Side-chain swaps in a nanobody directed at a stress-response A/B barrel protein

The target was a stress-response A/B barrel domain-containing protein from Sordariomycetes.

Target sequence: MPIFHAVLFKLKSGVSEAQLAELRAAGEGMLGAIPGLQSFHMGPPVPSTAHRAQGFNMAIMTIIDTEENLLAYAGHPAHLKVHNLRLPLCDETVVYDLEI

Starting nanobody, numbered sequentially along the chain: ELQLVESGGGLVQAGGSLTVSCAASGSSITNADMGWSRQAPGKERELVAEILISGPAIYADTVKGRFTISRDNAKNTLYLQMNSLKPEDTAMYYCAAEDLQPGTGIYKVYWGQGTQVTVSG

Structure prediction before any mutation:
Amino acid sequence: MPIFHAVLFKLKSGVSEAQLAELRAAGEGMLGAIPGLQSFHMGPPVPSTAHRAQGFNMAIMTIIDTEENLLAYAGHPAHLKVHNLRLPLCDETVVYDLEI
Amino acid sequence: ELQLVESGGGLVQAGGSLTVSCAASGSSITNADMGWSRQAPGKERELVAEILISGPAIYADTVKGRFTISRDNAKNTLYLQMNSLKPEDTAMYYCAAEDLQPGTGIYKVYWGQGTQVTVSG
Repeated sequence: MPIFHAVLFKLKSGVSEAQLAELRAAGEGMLGAIPGLQSFHMGPPVPSTAHRAQGFNMAIMTIIDTEENLLAYAGHPAHLKVHNLRLPLCDETVVYDLEI
Repeated sequence: ELQLVESGGGLVQAGGSLTVSCAASGSSITNADMGWSRQAPGKERELVAEILISGPAIYADTVKGRFTISRDNAKNTLYLQMNSLKPEDTAMYYCAAEDLQPGTGIYKVYWGQGTQVTVSG
């Protein structure tokens, strides 16, 4: 059962476009490197409904083919690079995983 | 508010061992993913090790086989055992937590102030 893995986060003030570009590039680099990773998307909330996002202003969303591969994804070196870049940039995260 | 205080840093000879600790207060670490990052002078901060709520430990390739992360939820403390230390391990070591906020689905990110580890020789 594929998993839609959604991570919403609140970026710290002062996070630059260059820092976000580096994070995005690392995330795109996971495609083809991490077994079972089917898609990668990163972006802010759509402006017309952003007021409903409760201050979350960036998201990373992935589709991973199995729950087993989702657990392995967390420890993969390509994901650790993404985690290393994201963690100092944000104050809060919310994770929501659902089967699709 | 969760507060994190690192200790146990110091000067150690190459090939030696050192344990750094992260004492948590204000909240339990039971529902937190915990980790260690390090920053050497002139370098970017890098994740060294992480231990998830569910128990798996994850390591950077540069420390695999030499470092061990562990947590003691009863003592509210995170540990990093560092063996076979090299001069390249010299850095400020930071404890971090992504801690679940009660009654919500939100994790907040907390950092300690760091403890210096210096490996000579």

None of these binders was made or assayed, and all structures and binding effects are computed predictions.

The first mutant, carrying leucine in place of Glu50 in the binder's CDR2, was predicted to outperform the starting design in binding. The starting design could not be placed reliably on the target, whereas the mutant settled with Leu50 grazing target Leu80 and His83. A nonpolar side chain probably suited this partly hydrophobic helix face better. The mutant became the incumbent.

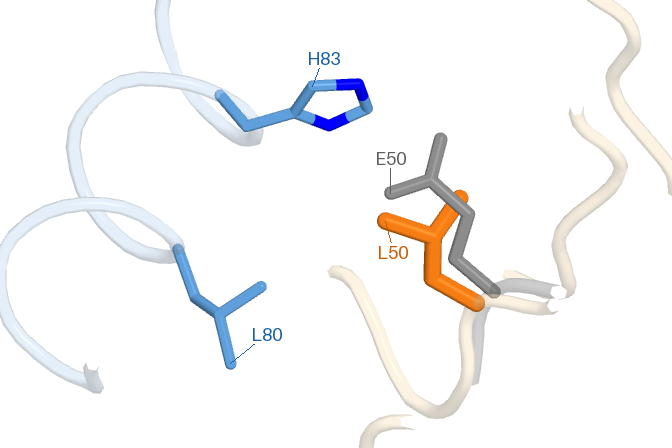
Leucine (orange) in place of binder Glu50 (gray), with target Leu80 and His83 in blue. In every panel, a dashed line is a polar contact in that particular model; the text follows the consensus of the predictions, so the two can differ.

Introduced into the incumbent, arginine in place of Pro56 in CDR2 produced a large gain in predicted binding. Proline had made no lasting contact, while arginine hydrogen-bonded to the backbone of target Leu71. Its reach and hydrogen-bond donors may have anchored the loop, although removing the rigid proline could also have helped. The swap was kept.

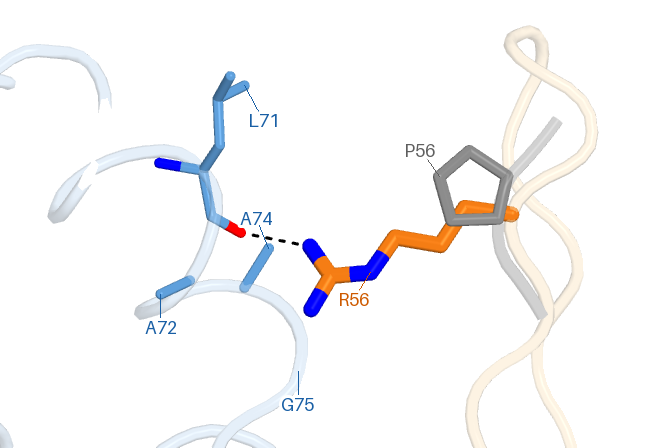
Arginine in place of binder Pro56, with target Leu71, Ala72, Ala74 and Gly75.

Computed affinity with arginine in place of Lys108 in CDR3 turned out essentially unchanged. Both side chains lay against target Glu92, and arginine added a salt bridge to it that brought no evident benefit. Lysine was retained.

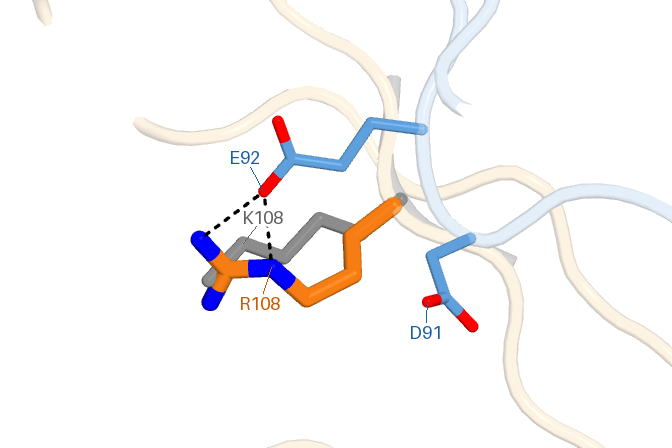
Arginine in place of binder Lys108, with target Asp91 and Glu92.

With alanine in place of Tyr107 in CDR3, the target was expected to be held more tightly. The main-chain hydrogen bond to target Thr93 persisted, and binder Ile106 lost its contact with target Val94, so the contacts did not explain the gain. The aromatic ring appeared dispensable at a position that bonded through its backbone. Alanine was carried forward.

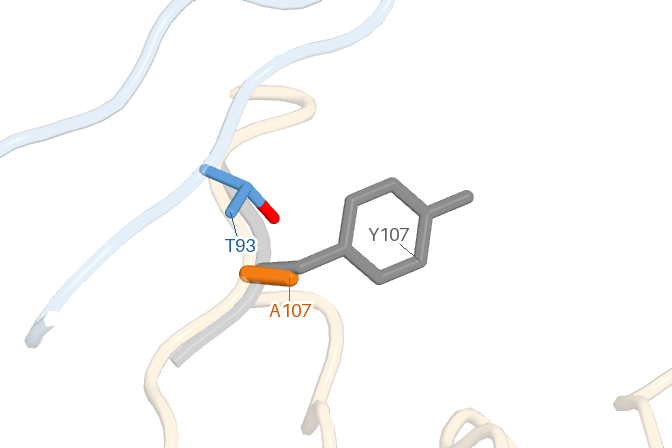
Alanine in place of binder Tyr107, with target Thr93.

The sequence containing tryptophan in place of Arg56 and histidine in place of Ile106 was predicted to bind far more loosely. In the incumbent, Arg56 bonded to target Leu71, and Ile106 in CDR3 rested against target Phe56 and Glu92. The mutant had no dependable binding geometry, and the loss could not be assigned to either swap. Both were discarded.

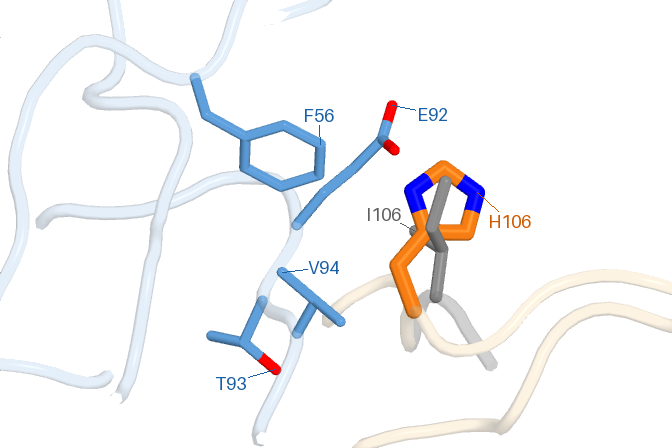
Histidine in place of binder Ile106, with target Phe56, Glu92, Thr93 and Val94.

A mutant carrying methionine in place of Ile106 fell far short of the incumbent in modelled binding. Methionine kept the contacts with target Phe56 and Glu92 and also reached Val94, so no lost contact accounted for the result. The stiffer, branched isoleucine may have supported the loop's shape better, and it stayed.

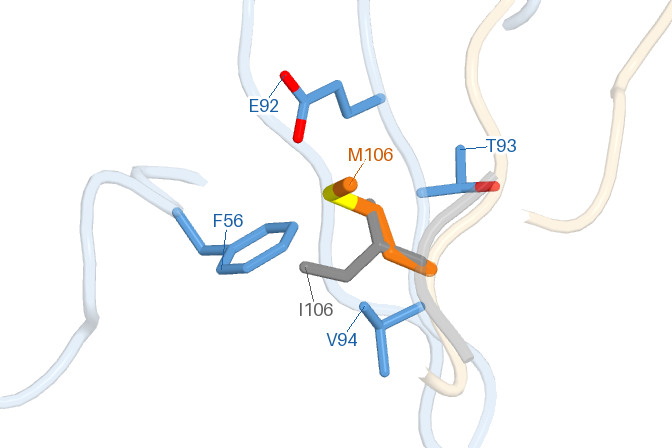
Methionine in place of binder Ile106, with target Phe56, Glu92, Thr93 and Val94.

Together, glutamate in place of Leu50 and proline in place of Val109 produced a large loss in predicted binding, with no reliable placement on the target. Leu50 had leaned on target His83, while Val109 in CDR3 had nestled against target Leu87, Cys90 and Asp91 and shared a main-chain hydrogen bond with Asp91. Proline lacks an amide hydrogen and may have disturbed that pairing, but the return of Glu50 could also have been responsible. Neither swap was kept.

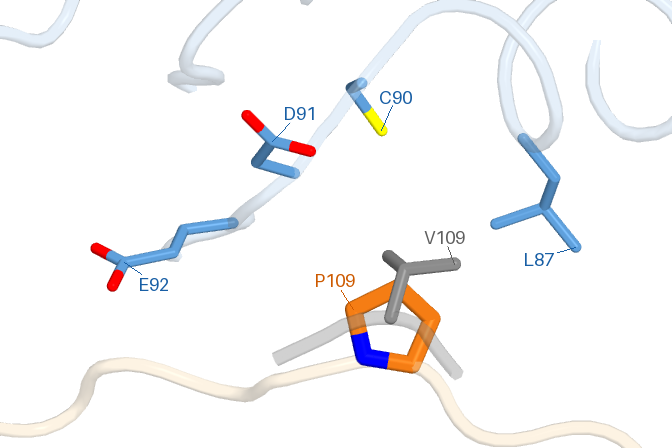
Proline in place of binder Val109, with target Leu87, Cys90, Asp91 and Glu92.

Predicted affinity with histidine in place of Val109 turned out far lower. Histidine preserved the backbone bond to target Asp91 and added hydrogen bonds to Thr93 and the Cys90 backbone. Elsewhere, however, binder Leu47, Glu98 and Trp111 lost their respective contacts with target His83, Thr93 and Pro88. The larger ring seemed to fit only at the expense of the surrounding interface, and valine remained.

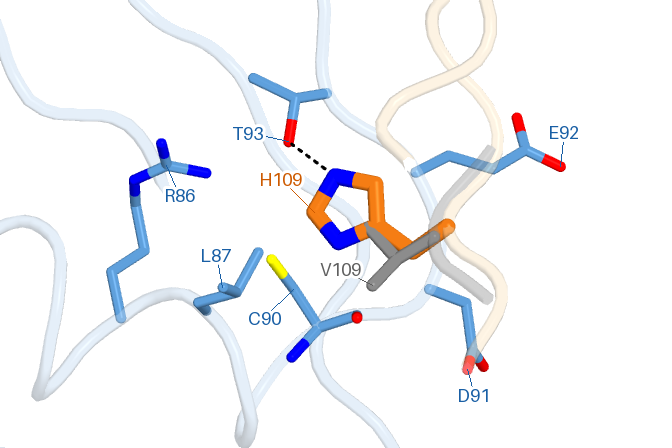
Histidine in place of binder Val109, with target Leu87, Cys90, Asp91, Glu92 and Thr93.

With tyrosine in place of Glu98 in CDR3, the target was expected to be held far more weakly. Glutamate had formed a salt bridge with target Arg86, hydrogen-bonded to Thr93 and lain against Leu87. The mutant gave no convincing complex, plausibly because a bulky neutral ring could not reproduce that network. It was set aside.

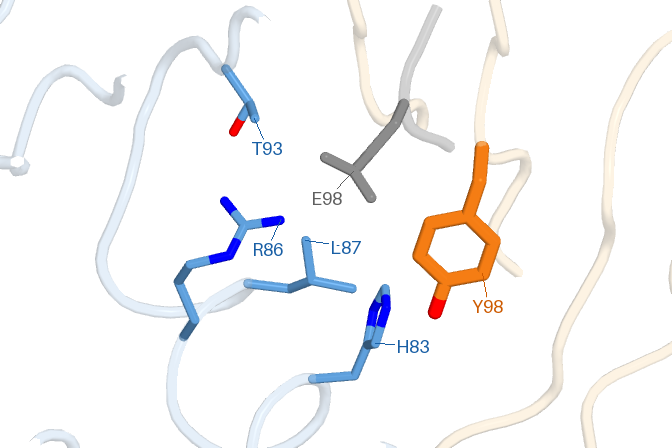
Tyrosine in place of binder Glu98, with target His83, Arg86, Leu87 and Thr93.

The sequence containing threonine in place of Ala107 bound far more loosely in the prediction. Its main-chain bond to target Thr93 survived, but binder Glu98 lost its hydrogen bond to that residue. A side chain branching so near the backbone may have shifted the local geometry. Alanine was retained.

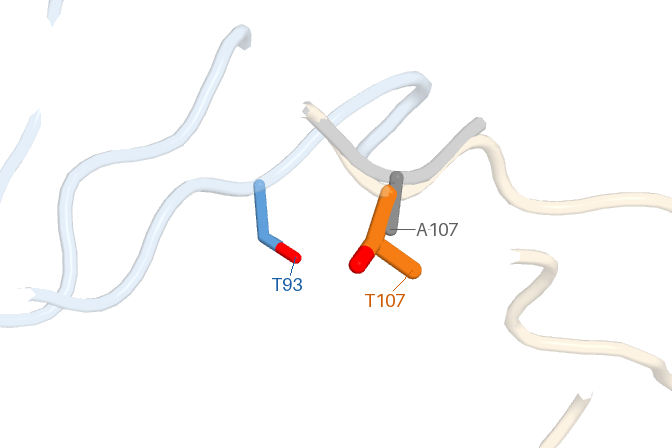
Threonine in place of binder Ala107, with target Thr93.

The binder carrying aspartate in place of Glu98 was predicted to underperform the incumbent by a wide margin. Although the charge was conserved, the mutant could not be positioned with confidence. Aspartate is a methylene shorter and probably could not span target Arg86 and Thr93 as glutamate had. The swap was dropped.

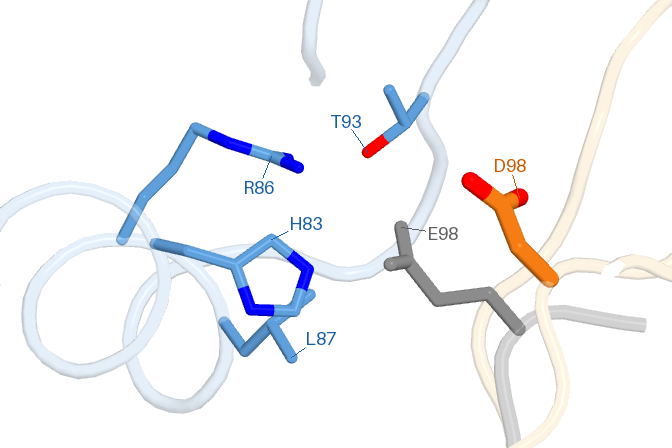
Aspartate in place of binder Glu98, with target His83, Arg86, Leu87 and Thr93.

Introduced into CDR2, methionine in place of Ile58 produced no appreciable change in computed binding. Both residues sat against target Gly75 and Leu80, suggesting that this patch accepted either hydrophobic shape. The incumbent stood.

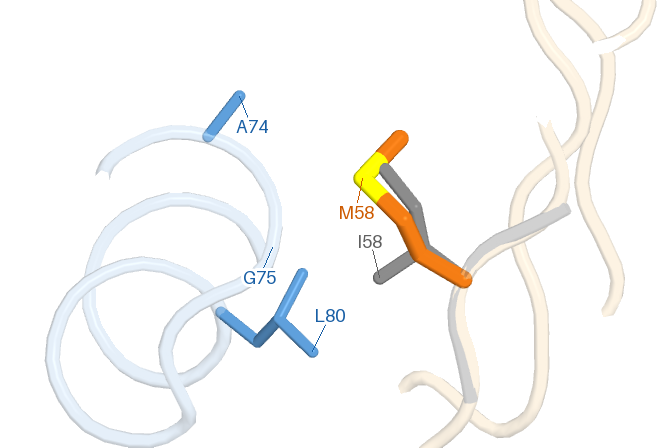
Methionine in place of binder Ile58, with target Ala74, Gly75 and Leu80.

Modelled affinity with aspartate in place of Tyr59 in CDR2 turned out about the same. Each residue only brushed target Leu80, which probably explained why such a change in size and charge was tolerated. The swap was not adopted.

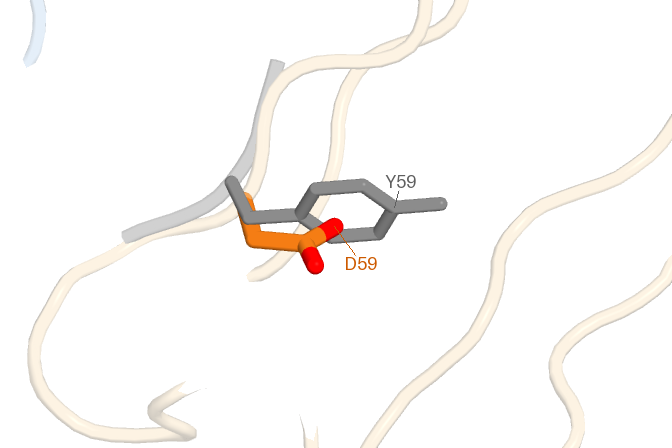
Aspartate in place of binder Tyr59, with no target residue near enough to be drawn.

With lysine in place of Ala96 at the base of CDR3, the target was expected to be held far more weakly. Alanine had made only light contact with target Leu87, and the mutant yielded no trustworthy complex. There may have been too little room for a long, charged side chain beside that hydrophobic residue. Alanine stayed.

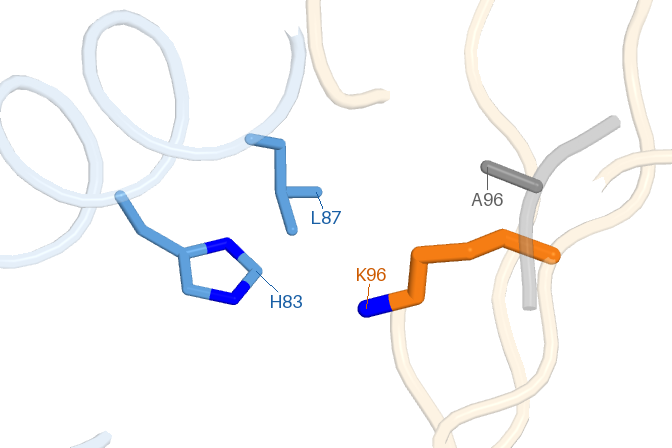
Lysine in place of binder Ala96, with target His83 and Leu87.

The sequence containing asparagine in place of Leu50 was predicted to bind far more loosely. Leucine had rested firmly on target His83, whereas asparagine only grazed it. Taken with the poorer showing of glutamate, this suggested that the position needed hydrophobic bulk and that neutrality alone was not enough. Leucine was retained.

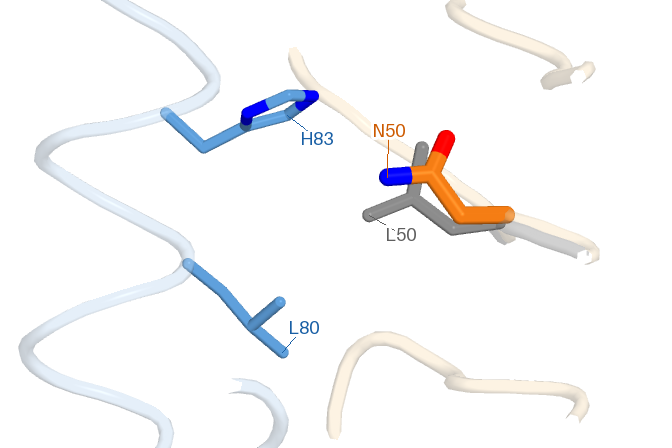
Asparagine in place of binder Leu50, with target Leu80 and His83.

A mutant carrying methionine in place of Tyr59 and isoleucine in place of Gly105 outperformed the incumbent in predicted binding. Met59, like tyrosine, had only a glancing contact with target Leu80. In CDR3, glycine had skimmed target Thr93 and Val94, whereas Ile105 pressed against Val94, and binder Ile106 regained its own contact there. Hydrophobic cover of Val94 was a plausible cause, although neither swap was examined alone. Both entered the incumbent.

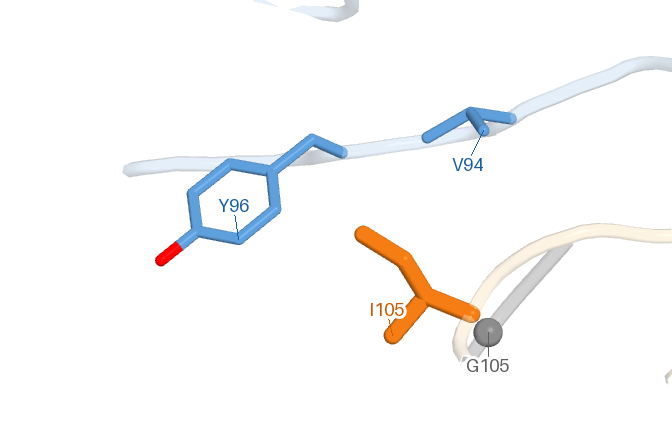
Isoleucine in place of binder Gly105, with target Val94 and Tyr96.

Introduced together, methionine in place of Arg56 and tyrosine in place of Glu98 produced a large loss in computed binding. The swaps removed the side chains that had bonded to target Leu71, Arg86 and Thr93, and the mutant's placement was uncertain. Tyr98 alone had been very damaging in an earlier incumbent and could have sufficed here, leaving the effect of Met56 unresolved. Both were discarded.

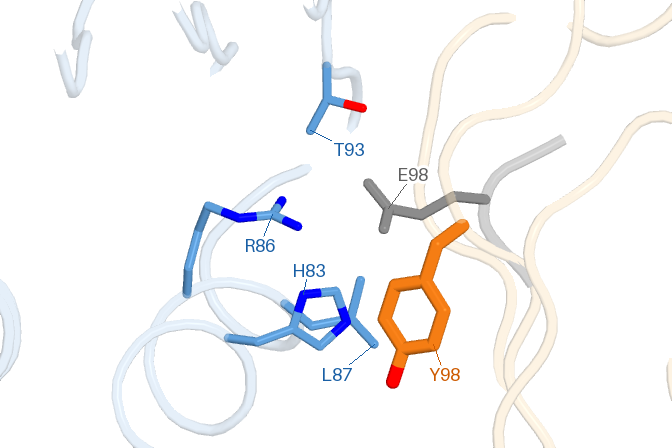
Tyrosine in place of binder Glu98, laid onto the earlier design's pose, with target His83, Arg86, Leu87 and Thr93.

Predicted affinity with lysine in place of Ala107 turned out roughly unchanged. The main-chain hydrogen bond to target Thr93 was preserved, and the longer side chain added no contact. Since unbranched lysine was tolerated where threonine and tyrosine had fared worse than alanine, shape seemed to matter more than length. Alanine was kept.

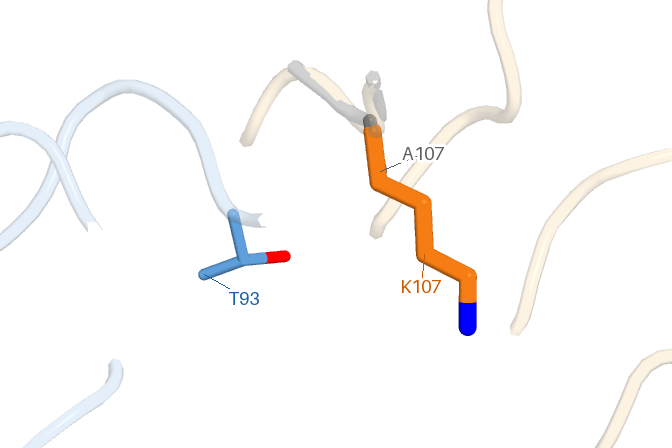
Lysine in place of binder Ala107, with target Thr93.

The best design overall differed from the start by Leu50, Arg56, Met59, Ile105 and Ala107. It was predicted to bind far better than the starting design, and its interface was modelled with confidence.

Final nanobody: ELQLVESGGGLVQAGGSLTVSCAASGSSITNADMGWSRQAPGKERELVALILISGRAIMADTVKGRFTISRDNAKNTLYLQMNSLKPEDTAMYYCAAEDLQPGTIIAKVYWGQGTQVTVSG

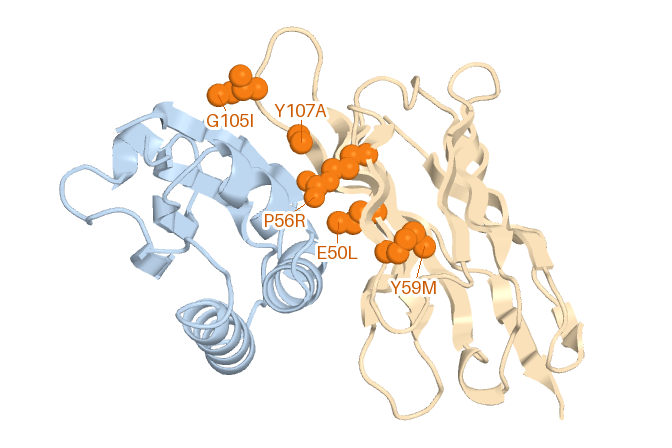
The final complex, with the target in pale blue, the binder in pale orange and the side chains that differ from the start as orange spheres.

The predictions favored a binder whose CDR3 paired with the target's strand, through main-chain hydrogen bonds from positions 107 and 109 to target Thr93 and Asp91. Along this stretch they favored alanine or lysine at 107, compact valine at 109 against target Leu87 and Cys90, and isoleucine at 106 against target Phe56 and Glu92, probably helped by isoleucine at 105 over target Val94. Glutamate at 98 appeared to supply both the charge and the reach to link target Arg86 and Thr93. On the helical side, they favored hydrophobic leucine at 50 against target His83, arginine at 56 bonding to the backbone of target Leu71, and isoleucine or methionine at 58. Binder framework residues Arg45, Leu47 and Trp111 also met the target's helical surface but were never varied.

Binder position 59 tolerated quite different side chains, and 108 accepted lysine or arginine. The predictions disfavored glutamate or asparagine at 50, proline at 56, lysine at 96, a shorter or aromatic residue at 98, methionine at 106, threonine or tyrosine at 107, and histidine at 109, whose added hydrogen bonds came with the loss of contacts elsewhere.